# Mutations at the interface of a nanobody with ribosomal protein bS18

Target, bacterial small ribosomal subunit protein bS18: MQKKRKPRKLPPVKTNDPFVKAGTQPTYKQPEELAPYLSDRGKIMPKSRTGLTAKTQRRLAREVKRARHLALLPFVSGQR

Starting binder, a 117-residue nanobody (VHH): QVQLVESGGGLVQAGGSLRLSCAASGINFLFAPMAWYRQDPGKQRALVARIESAINIEYDDSVKGRFTISRDNAKNTVHLQMNSLKPEDTAVYYCNARRFGSSRDYWGQGTQVTVSS

Backbone model:
Amino acid sequence: MQKKRKPRKLPPVKTNDPFVKAGTQPTYKQPEELAPYLSDRGKIMPKSRTGLTAKTQRRLAREVKRARHLALLPFVSGQR
Amino acid sequence: QVQLVESGGGLVQAGGSLRLSCAASGINFLFAPMAWYRQDPGKQRALVARIESAINIEYDDSVKGRFTISRDNAKNTVHLQMNSLKPEDTAVYYCNARRFGSSRDYWGQGTQVTVSS
């Protein structure tokens, strides 16, 4: 029988997630708000680097893909 | 080429205010993280304030509540409003920019801020 650990209480929302602090979500409609979370090569940085909550990180990934599809993010040198 | 030109430094008495400005050219400003650094004699440049986006702003603890970074996208300009200045705020202040999609930092030539007691 597989033994599961008892879940811990969730920690308080981290104050360093700017979207949570502002009461907003990542959106392709404001691509300049997504850009800080892209690497020099234009890839989405991992959550460990972004400091975003898991919910915000998943939303960010979806909205960046939309922004790229709609050509709303500037082209980066060396990308592709 | 990227150019950053600082202005607004000078001599001010303790408790006073200054507003630093940095005009940027040769860069896609809307997507460029902008920052102010300071350098004390014999030390490395230290972050004072960074603005990566309208909601993503960072301050050094020593200046929180006294300094405000802002950007004017219409004029391609970043500002540092420095209030309640103290003698320990005396330093050369540098504008910093990073071009979107680049690891390279760009720097202005600096502006002297001197706070007399």
């Amino acid at each position: 029988m597989q033994k599961k650990r008892k879940p811990r209480k969730l920690p308080p929302v981290k104050t360093n997630d700017p979207f949570v602090k502002a009461g907003t979500q990542p959106t392709y409609k404001q691509p300049e708000e997504l850009a800080p979370y892209l690497s020099d090569r234009g890839k989405i940085m991992p959550k460990s680097r972004t400091g975003l909550t898991a919910k915000t990180q998943r939303r960010l990934a979806r909205e960046v893909k939309r922004a790229r599809h709609l050509a709303l993010l500037p082209f980066v040198s060396g990308q592709r | 080429q990227v150019q950053l030109v600082e202005s607004g430094g000078g001599l001010v008495q303790a408790g006073g205010s200054l507003r630093l400005s940095c005009a940027a050219s040769g860069i896609n400003f809307l997507f460029a993280p902008m920052a102010w650094y300071r350098q004390d004699p014999g030390k490395q440049r230290a972050l004072v304030a960074r603005i990566e986006s309208a909601i993503n702003i960072e301050y050094d603890d020593s200046v929180k509540g006294r300094f405000t970074i802002s950007r004017d996208n219409a004029k391609n300009t970043v500002h540092l409003q420095m209030n309640s200045l103290k003698p320990e705020d005396t330093a050369v202040y540098y504008c910093n920019a990073r071009r979107f999609g680049s690891s390279r930092d760009y720097w202005g030539q600096g502006t002297q801020v001197t706070v007399s007691s």

The site comprised the target's helical residues P18, F19, A22, P31, E32, E33 and A35, and its loop residues K14, T24, P36 to D40 and L72 to V76. Residues were numbered sequentially along each chain, without an antibody numbering scheme. All structures and binding outcomes below were computed, and none was measured. Each mutant was made from, and compared with, the running best, initially the starting binder.

## F to N at position 31 and G to Y at position 101

The binder's F31, in CDR1, packed against the target's P31, E32, A35 and P74, while G101, in CDR3, grazed target residues D40 and V76. The predicted effect on affinity was strongly detrimental, and the mutant was discarded. No reliable complex was modelled. Loss of a nonpolar ring or crowding by the new tyrosine could have been responsible.

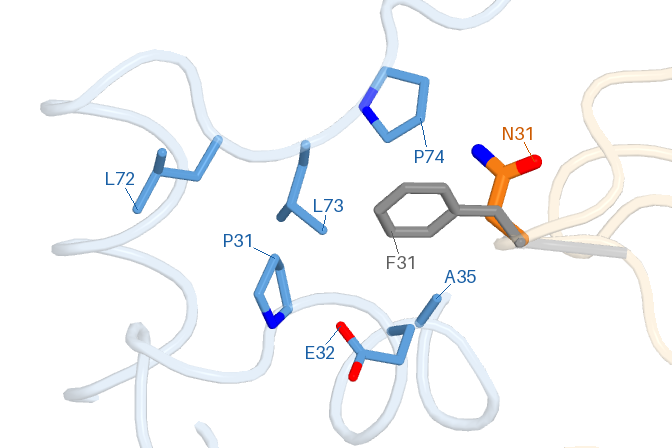
F to N at position 31 near target P31, E32, A35 and P74, with the old side chain gray, the new one orange and target residues blue. In every panel, a dashed line is a polar contact in that particular model; the discussion ignores those that don't recur across predictions.

## L to R at position 30 and F to Y at position 100

In the binder, L30 of CDR1 rested on target E32, and F100 of CDR3 on target A35, L38, P74 and V76. The verdict was improved predicted binding, and this mutant became the running best. R30 added a salt bridge to its packing on E32. Y100 gave up L38 but hydrogen-bonded to the backbone of P74. Either polar interaction might have explained the gain.

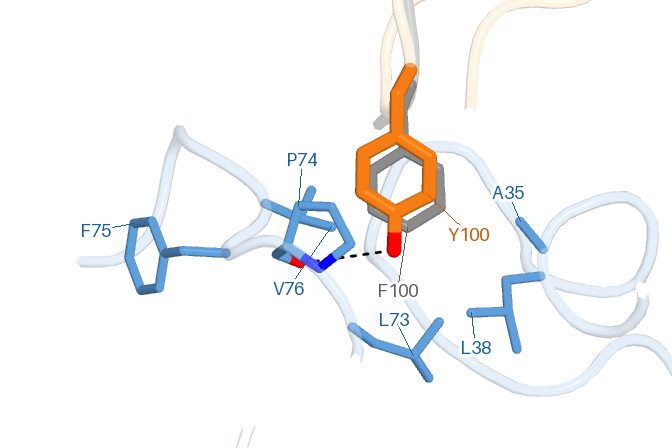
F to Y at position 100, with target A35, L38, P74 and V76.

## S to A at position 53 and S to G at position 103

The binder's S53, in CDR2, lay against target E33 and hydrogen-bonded to it, whereas S103, in CDR3, only brushed target D40. The consequence for complex formation was a large predicted loss, so both serines stayed. The mutant's position on the target was uncertain. Alanine lacked the hydroxyl needed for the E33 bond, and glycine may have loosened CDR3.

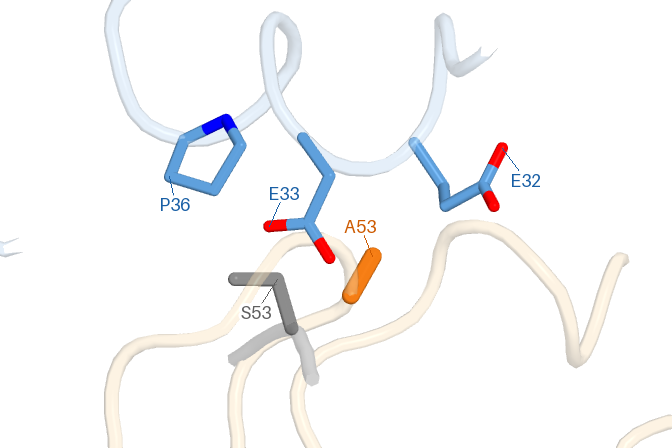
S to A at position 53, with target E32, E33 and P36.

## F to P at position 31 and I to L at position 55

In the running best, F31 contacted target P31, E32 and P74, and I55 of CDR2 covered target P18, F19 and A22. These mutations were predicted to harm affinity severely and were dropped. No dependable binding mode emerged. Proline removed an aromatic ring and constrained the backbone, while leucine shifted the branch point of a packed side chain. Their effects could not be separated.

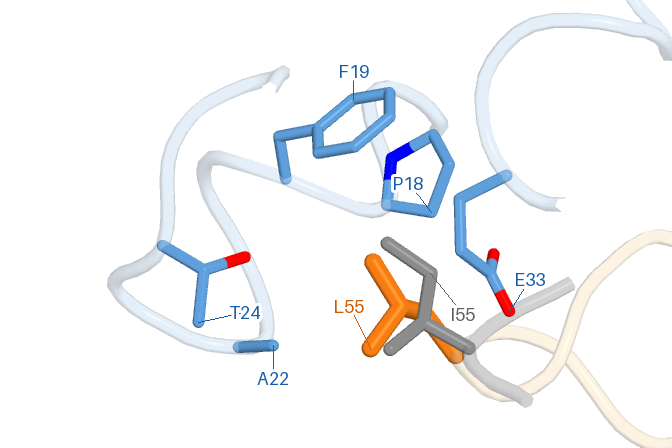
I to L at position 55, with target P18, F19 and A22.

## F to A at position 31 and N to Y at position 56

This mutant altered the binder's F31, on target P31, E32 and P74, together with N56 of CDR2, on target P18. The verdict was sharply reduced predicted binding, and neither mutation was kept. The complex could not be modelled with confidence. Alanine probably left the ring's space unfilled, although the bulk of Y56 may also have interfered.

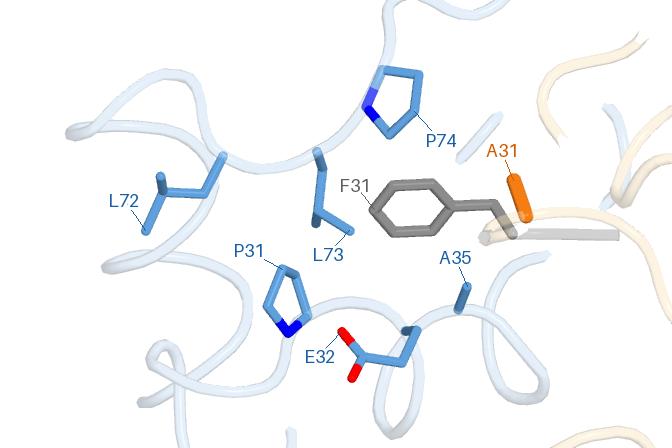
F to A at position 31, with target P31, E32, A35 and P74.

## R to S at position 30 and G to Y at position 101

The binder's R30 held the salt bridge to target E32, and G101 made only marginal contact with target D40 and V76. A large loss in complex formation was predicted, leaving the running best unchanged. No trustworthy placement was found. Serine could not maintain the salt bridge, but Y101 had now appeared in two poorly scoring mutants and was also suspect.

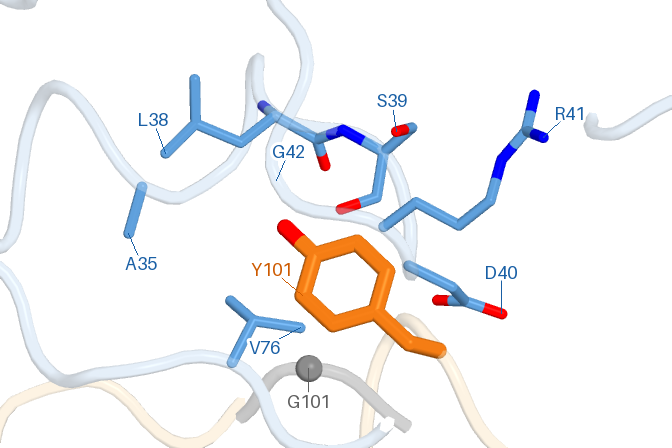
G to Y at position 101, with target L38, S39, D40 and V76.

## R to D at position 30

This mutation reversed the charge of the binder residue that packed on and paired with target E32. The expected effect on affinity was highly detrimental, and R30 was retained. The mutant had no well-defined bound position. Since uncharged leucine had been accommodated in the starting binder, the likely causes were repulsion from E32 and the shorter side chain, beyond loss of the salt bridge.

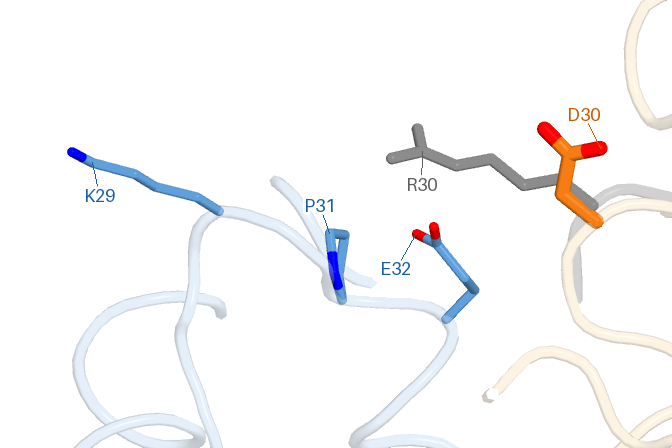
R to D at position 30, with target K29, P31 and E32.

## G to S at position 101 and S to G at position 103

Both binder residues sat at the edge of the interface, G101 near target D40 and V76, and S103 near D40. The computed verdict was much weaker binding, and the pair was rejected. No credible complex resulted, which such light contacts did not explain. G103 had featured in an earlier large loss, tentatively suggesting an effect on CDR3 conformation.

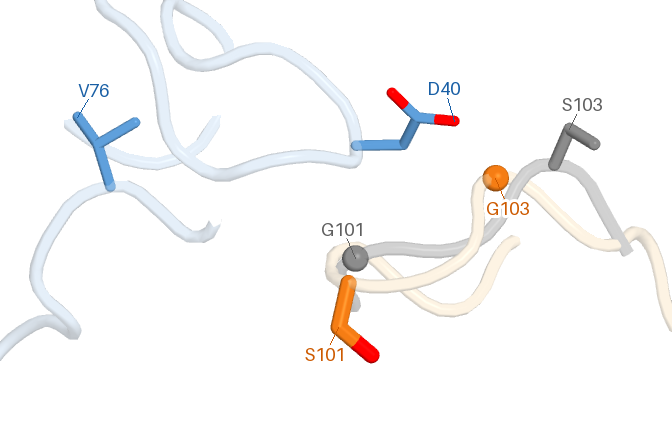
G to S at position 101 and S to G at position 103, with target D40 and V76.

## E to L at position 52 and S to H at position 103

The binder's E52, in CDR2, formed a salt bridge with target K14 and packed on target P36, while S103 skimmed target D40. Little difference in complex formation was predicted, and the running best stood. L52 kept the P36 contact without the salt bridge, and H103 packed against and hydrogen-bonded to D40. The changes may have offset each other, or both may have mattered little.

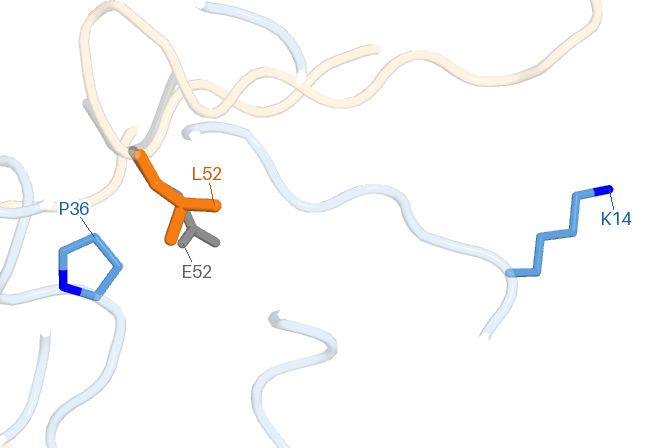
E to L at position 52, with target K14 and P36.

## G to K at position 101

This mutation placed a long, positively charged side chain where the binder's glycine had scarcely reached target D40 and V76. Essentially no effect on affinity was expected, and the mutant was not adopted. K101 hydrogen-bonded to the target backbone at P36 and L38. Binder Y100 moved its hydrogen bond from the backbone of P74 to that of A35, and binder E52 lost its packing on P36. Gains and losses apparently balanced.

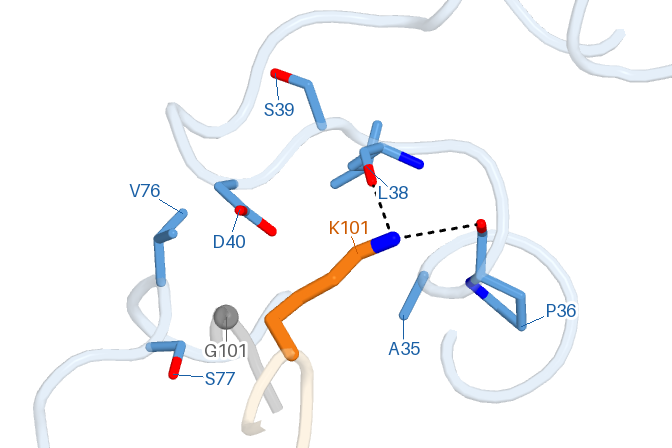
G to K at position 101, with target A35, P36, L38 and D40.

## A to S at position 32 and G to R at position 101

The binder's A32, in CDR1, had no consistent target contact, and G101 lay loosely beside target D40 and V76. The verdict was reduced predicted binding, so neither mutation was carried forward. S32 also made no consistent contact. R101 packed on target L38, G42 and V76 and hydrogen-bonded to Q79 and the backbone of D40 and R41. These added contacts did not account for the decline.

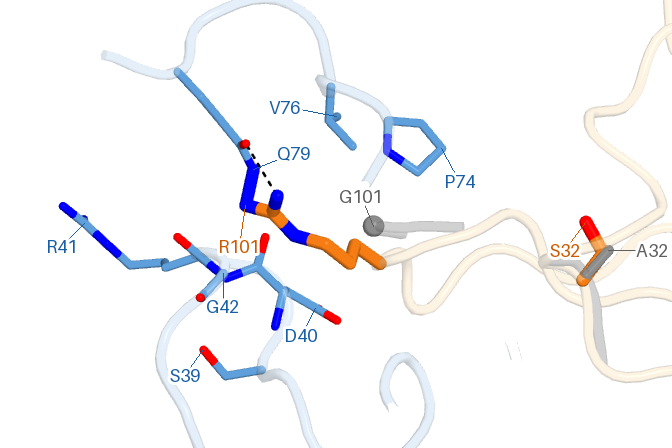
G to R at position 101 and A to S at position 32, with target D40, R41, G42, V76 and Q79.

## A to L at position 54 and G to K at position 101

The binder's A54, in CDR2, made a backbone hydrogen bond to target E33, while G101 just reached target D40 and V76. The predicted consequence for complex formation was a gain, giving a new running best. L54 preserved the hydrogen bond and added packing on E33. K101 bonded to the target backbone at A35 and L38 and lay along L38, S39, D40 and V76.

Elsewhere in the binder, I55 gained a backbone hydrogen bond to E33, N56 packed on P36, and Y100 lost its bond to P74. Because K101 alone had been neutral, L54 appeared to make the difference, either by seating CDR2 more snugly or by acting together with the lysine.

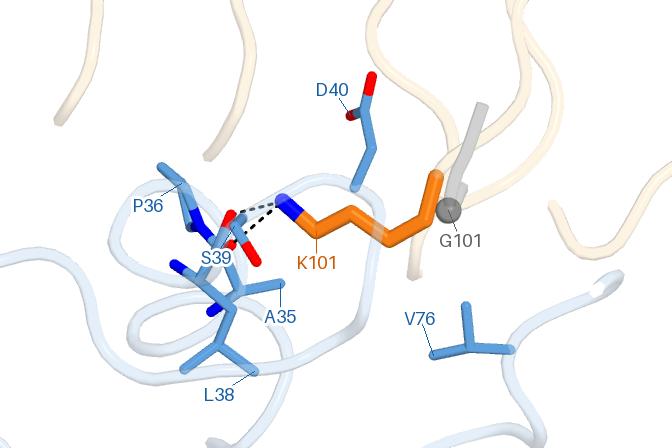
G to K at position 101, with target A35, L38, S39, D40 and V76.

## I to M at position 55 and Y to L at position 100

The binder's I55 packed on target P18 and F19 and bonded through its backbone to target E33, and Y100 rested on target P74. The computed effect on affinity was severely detrimental, and the mutant was set aside. Its binding mode was unresolved. Both replacements were hydrophobic, suggesting that the branched shape of isoleucine, the flat ring of tyrosine, or both were important.

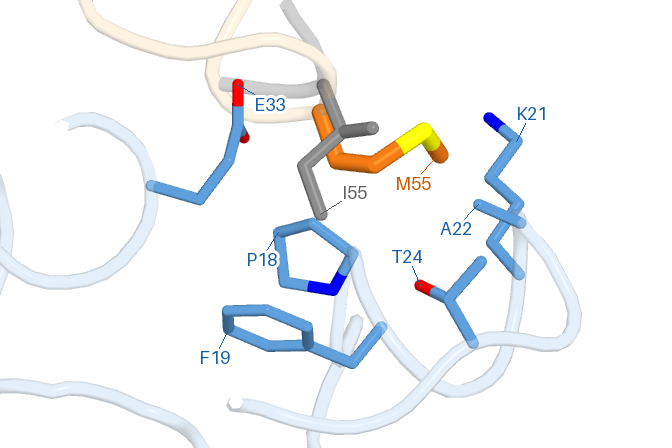
I to M at position 55, with target P18, F19, A22 and E33.

## E to I at position 52 and Y to D at position 100

In the running best, E52 packed on target P36 and Y100 on target P74. The verdict was greatly reduced predicted binding, and both original residues remained. I52 still touched P36, but D100 lay against target D40, bringing like charges together.

Binder K101 and S102 gained backbone hydrogen bonds to D40, and N56 shifted from target P36 to P18. Binder R30 and L54 lost packing on target P31 and E33, respectively. Repulsion and removal of the ring at position 100 were the likeliest causes, though a contribution from I52 was not excluded.

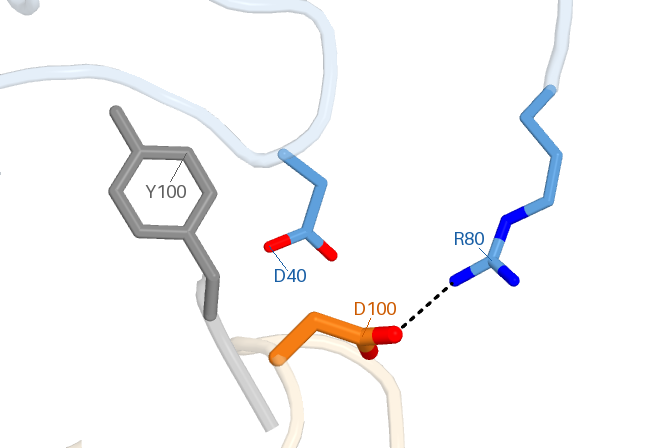
Y to D at position 100, with target D40 and R80.

## F to Y at position 31

This mutation added a hydroxyl to the binder ring that packed on target P31, E32 and P74. A large loss in complex formation was predicted, and phenylalanine was kept. No convincing complex was obtained. This isolated change, consistent with the asparagine, proline and alanine mutants, suggested a closely fitting, largely nonpolar site that needed the ring but could not accept a hydroxyl.

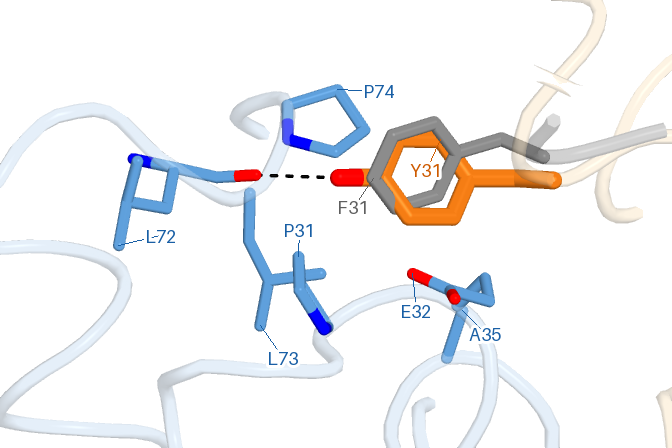
F to Y at position 31, with target P31, E32, A35, L73 and P74.

## N to T at position 56

The binder's N56 packed on target P36 and hydrogen-bonded to target Y37. The predicted effect on affinity was beneficial, and the mutant became the running best. T56 kept both interactions and also packed against Y37, plausibly because threonine offered a methyl group alongside its hydroxyl. Binder E52 regained its salt bridge with target K14 and Y100 its packing on target V76, while R30 lost contact with target P31.

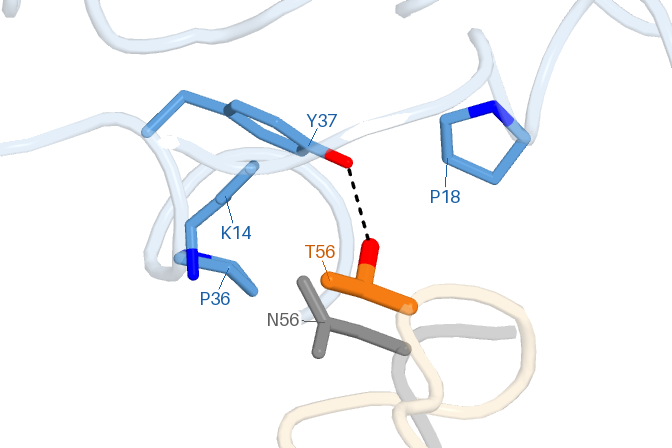
N to T at position 56, with target K14, P18, P36 and Y37.

## The resulting design and the preferences of the site

The best design overall carried L to R at position 30, A to L at position 54, N to T at position 56, F to Y at position 100 and G to K at position 101. Its interface was modelled with confidence, and its predicted binding was far better than that of the starting binder.

Final sequence: QVQLVESGGGLVQAGGSLRLSCAASGINFRFAPMAWYRQDPGKQRALVARIESLITIEYDDSVKGRFTISRDNAKNTVHLQMNSLKPEDTAVYYCNARRYKSSRDYWGQGTQVTVSS

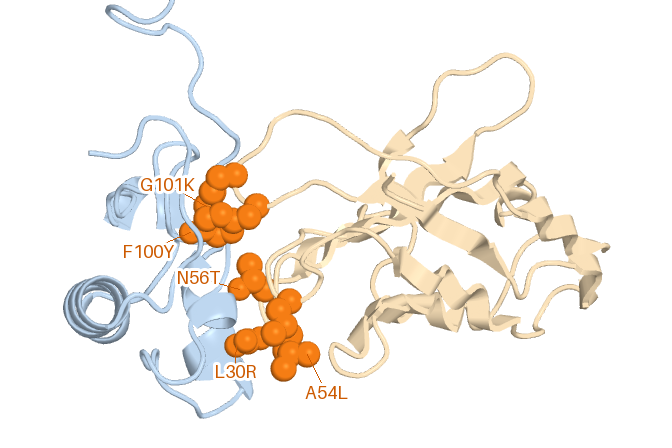
The whole final complex, with the target pale blue, the binder pale orange and side chains that differ from the start as orange spheres.

In CDR1, the predictions favored phenylalanine at position 31, against target P31, E32, A35 and P74, and arginine at position 30, opposite target E32. In CDR2, they favored a small hydrogen-bonding residue at 53 and leucine at 54 around target E33, isoleucine at 55 on target P18, F19 and A22, and threonine at 56 against target P36 and Y37. The evidence for S53 and I55 came only from paired mutations, and the salt bridge from binder E52 to target K14 appeared dispensable, at least alongside H103.

In CDR3, they favored an aromatic ring at position 100, on target A35, P74 and V76, and lysine at 101, together with L54, reaching the target backbone at A35 and L38. They argued against acidic side chains near target E32 or D40 and against replacing binder F31, even with tyrosine. Less certainly, they also disfavored tyrosine or arginine at binder position 101 and glycine at 103.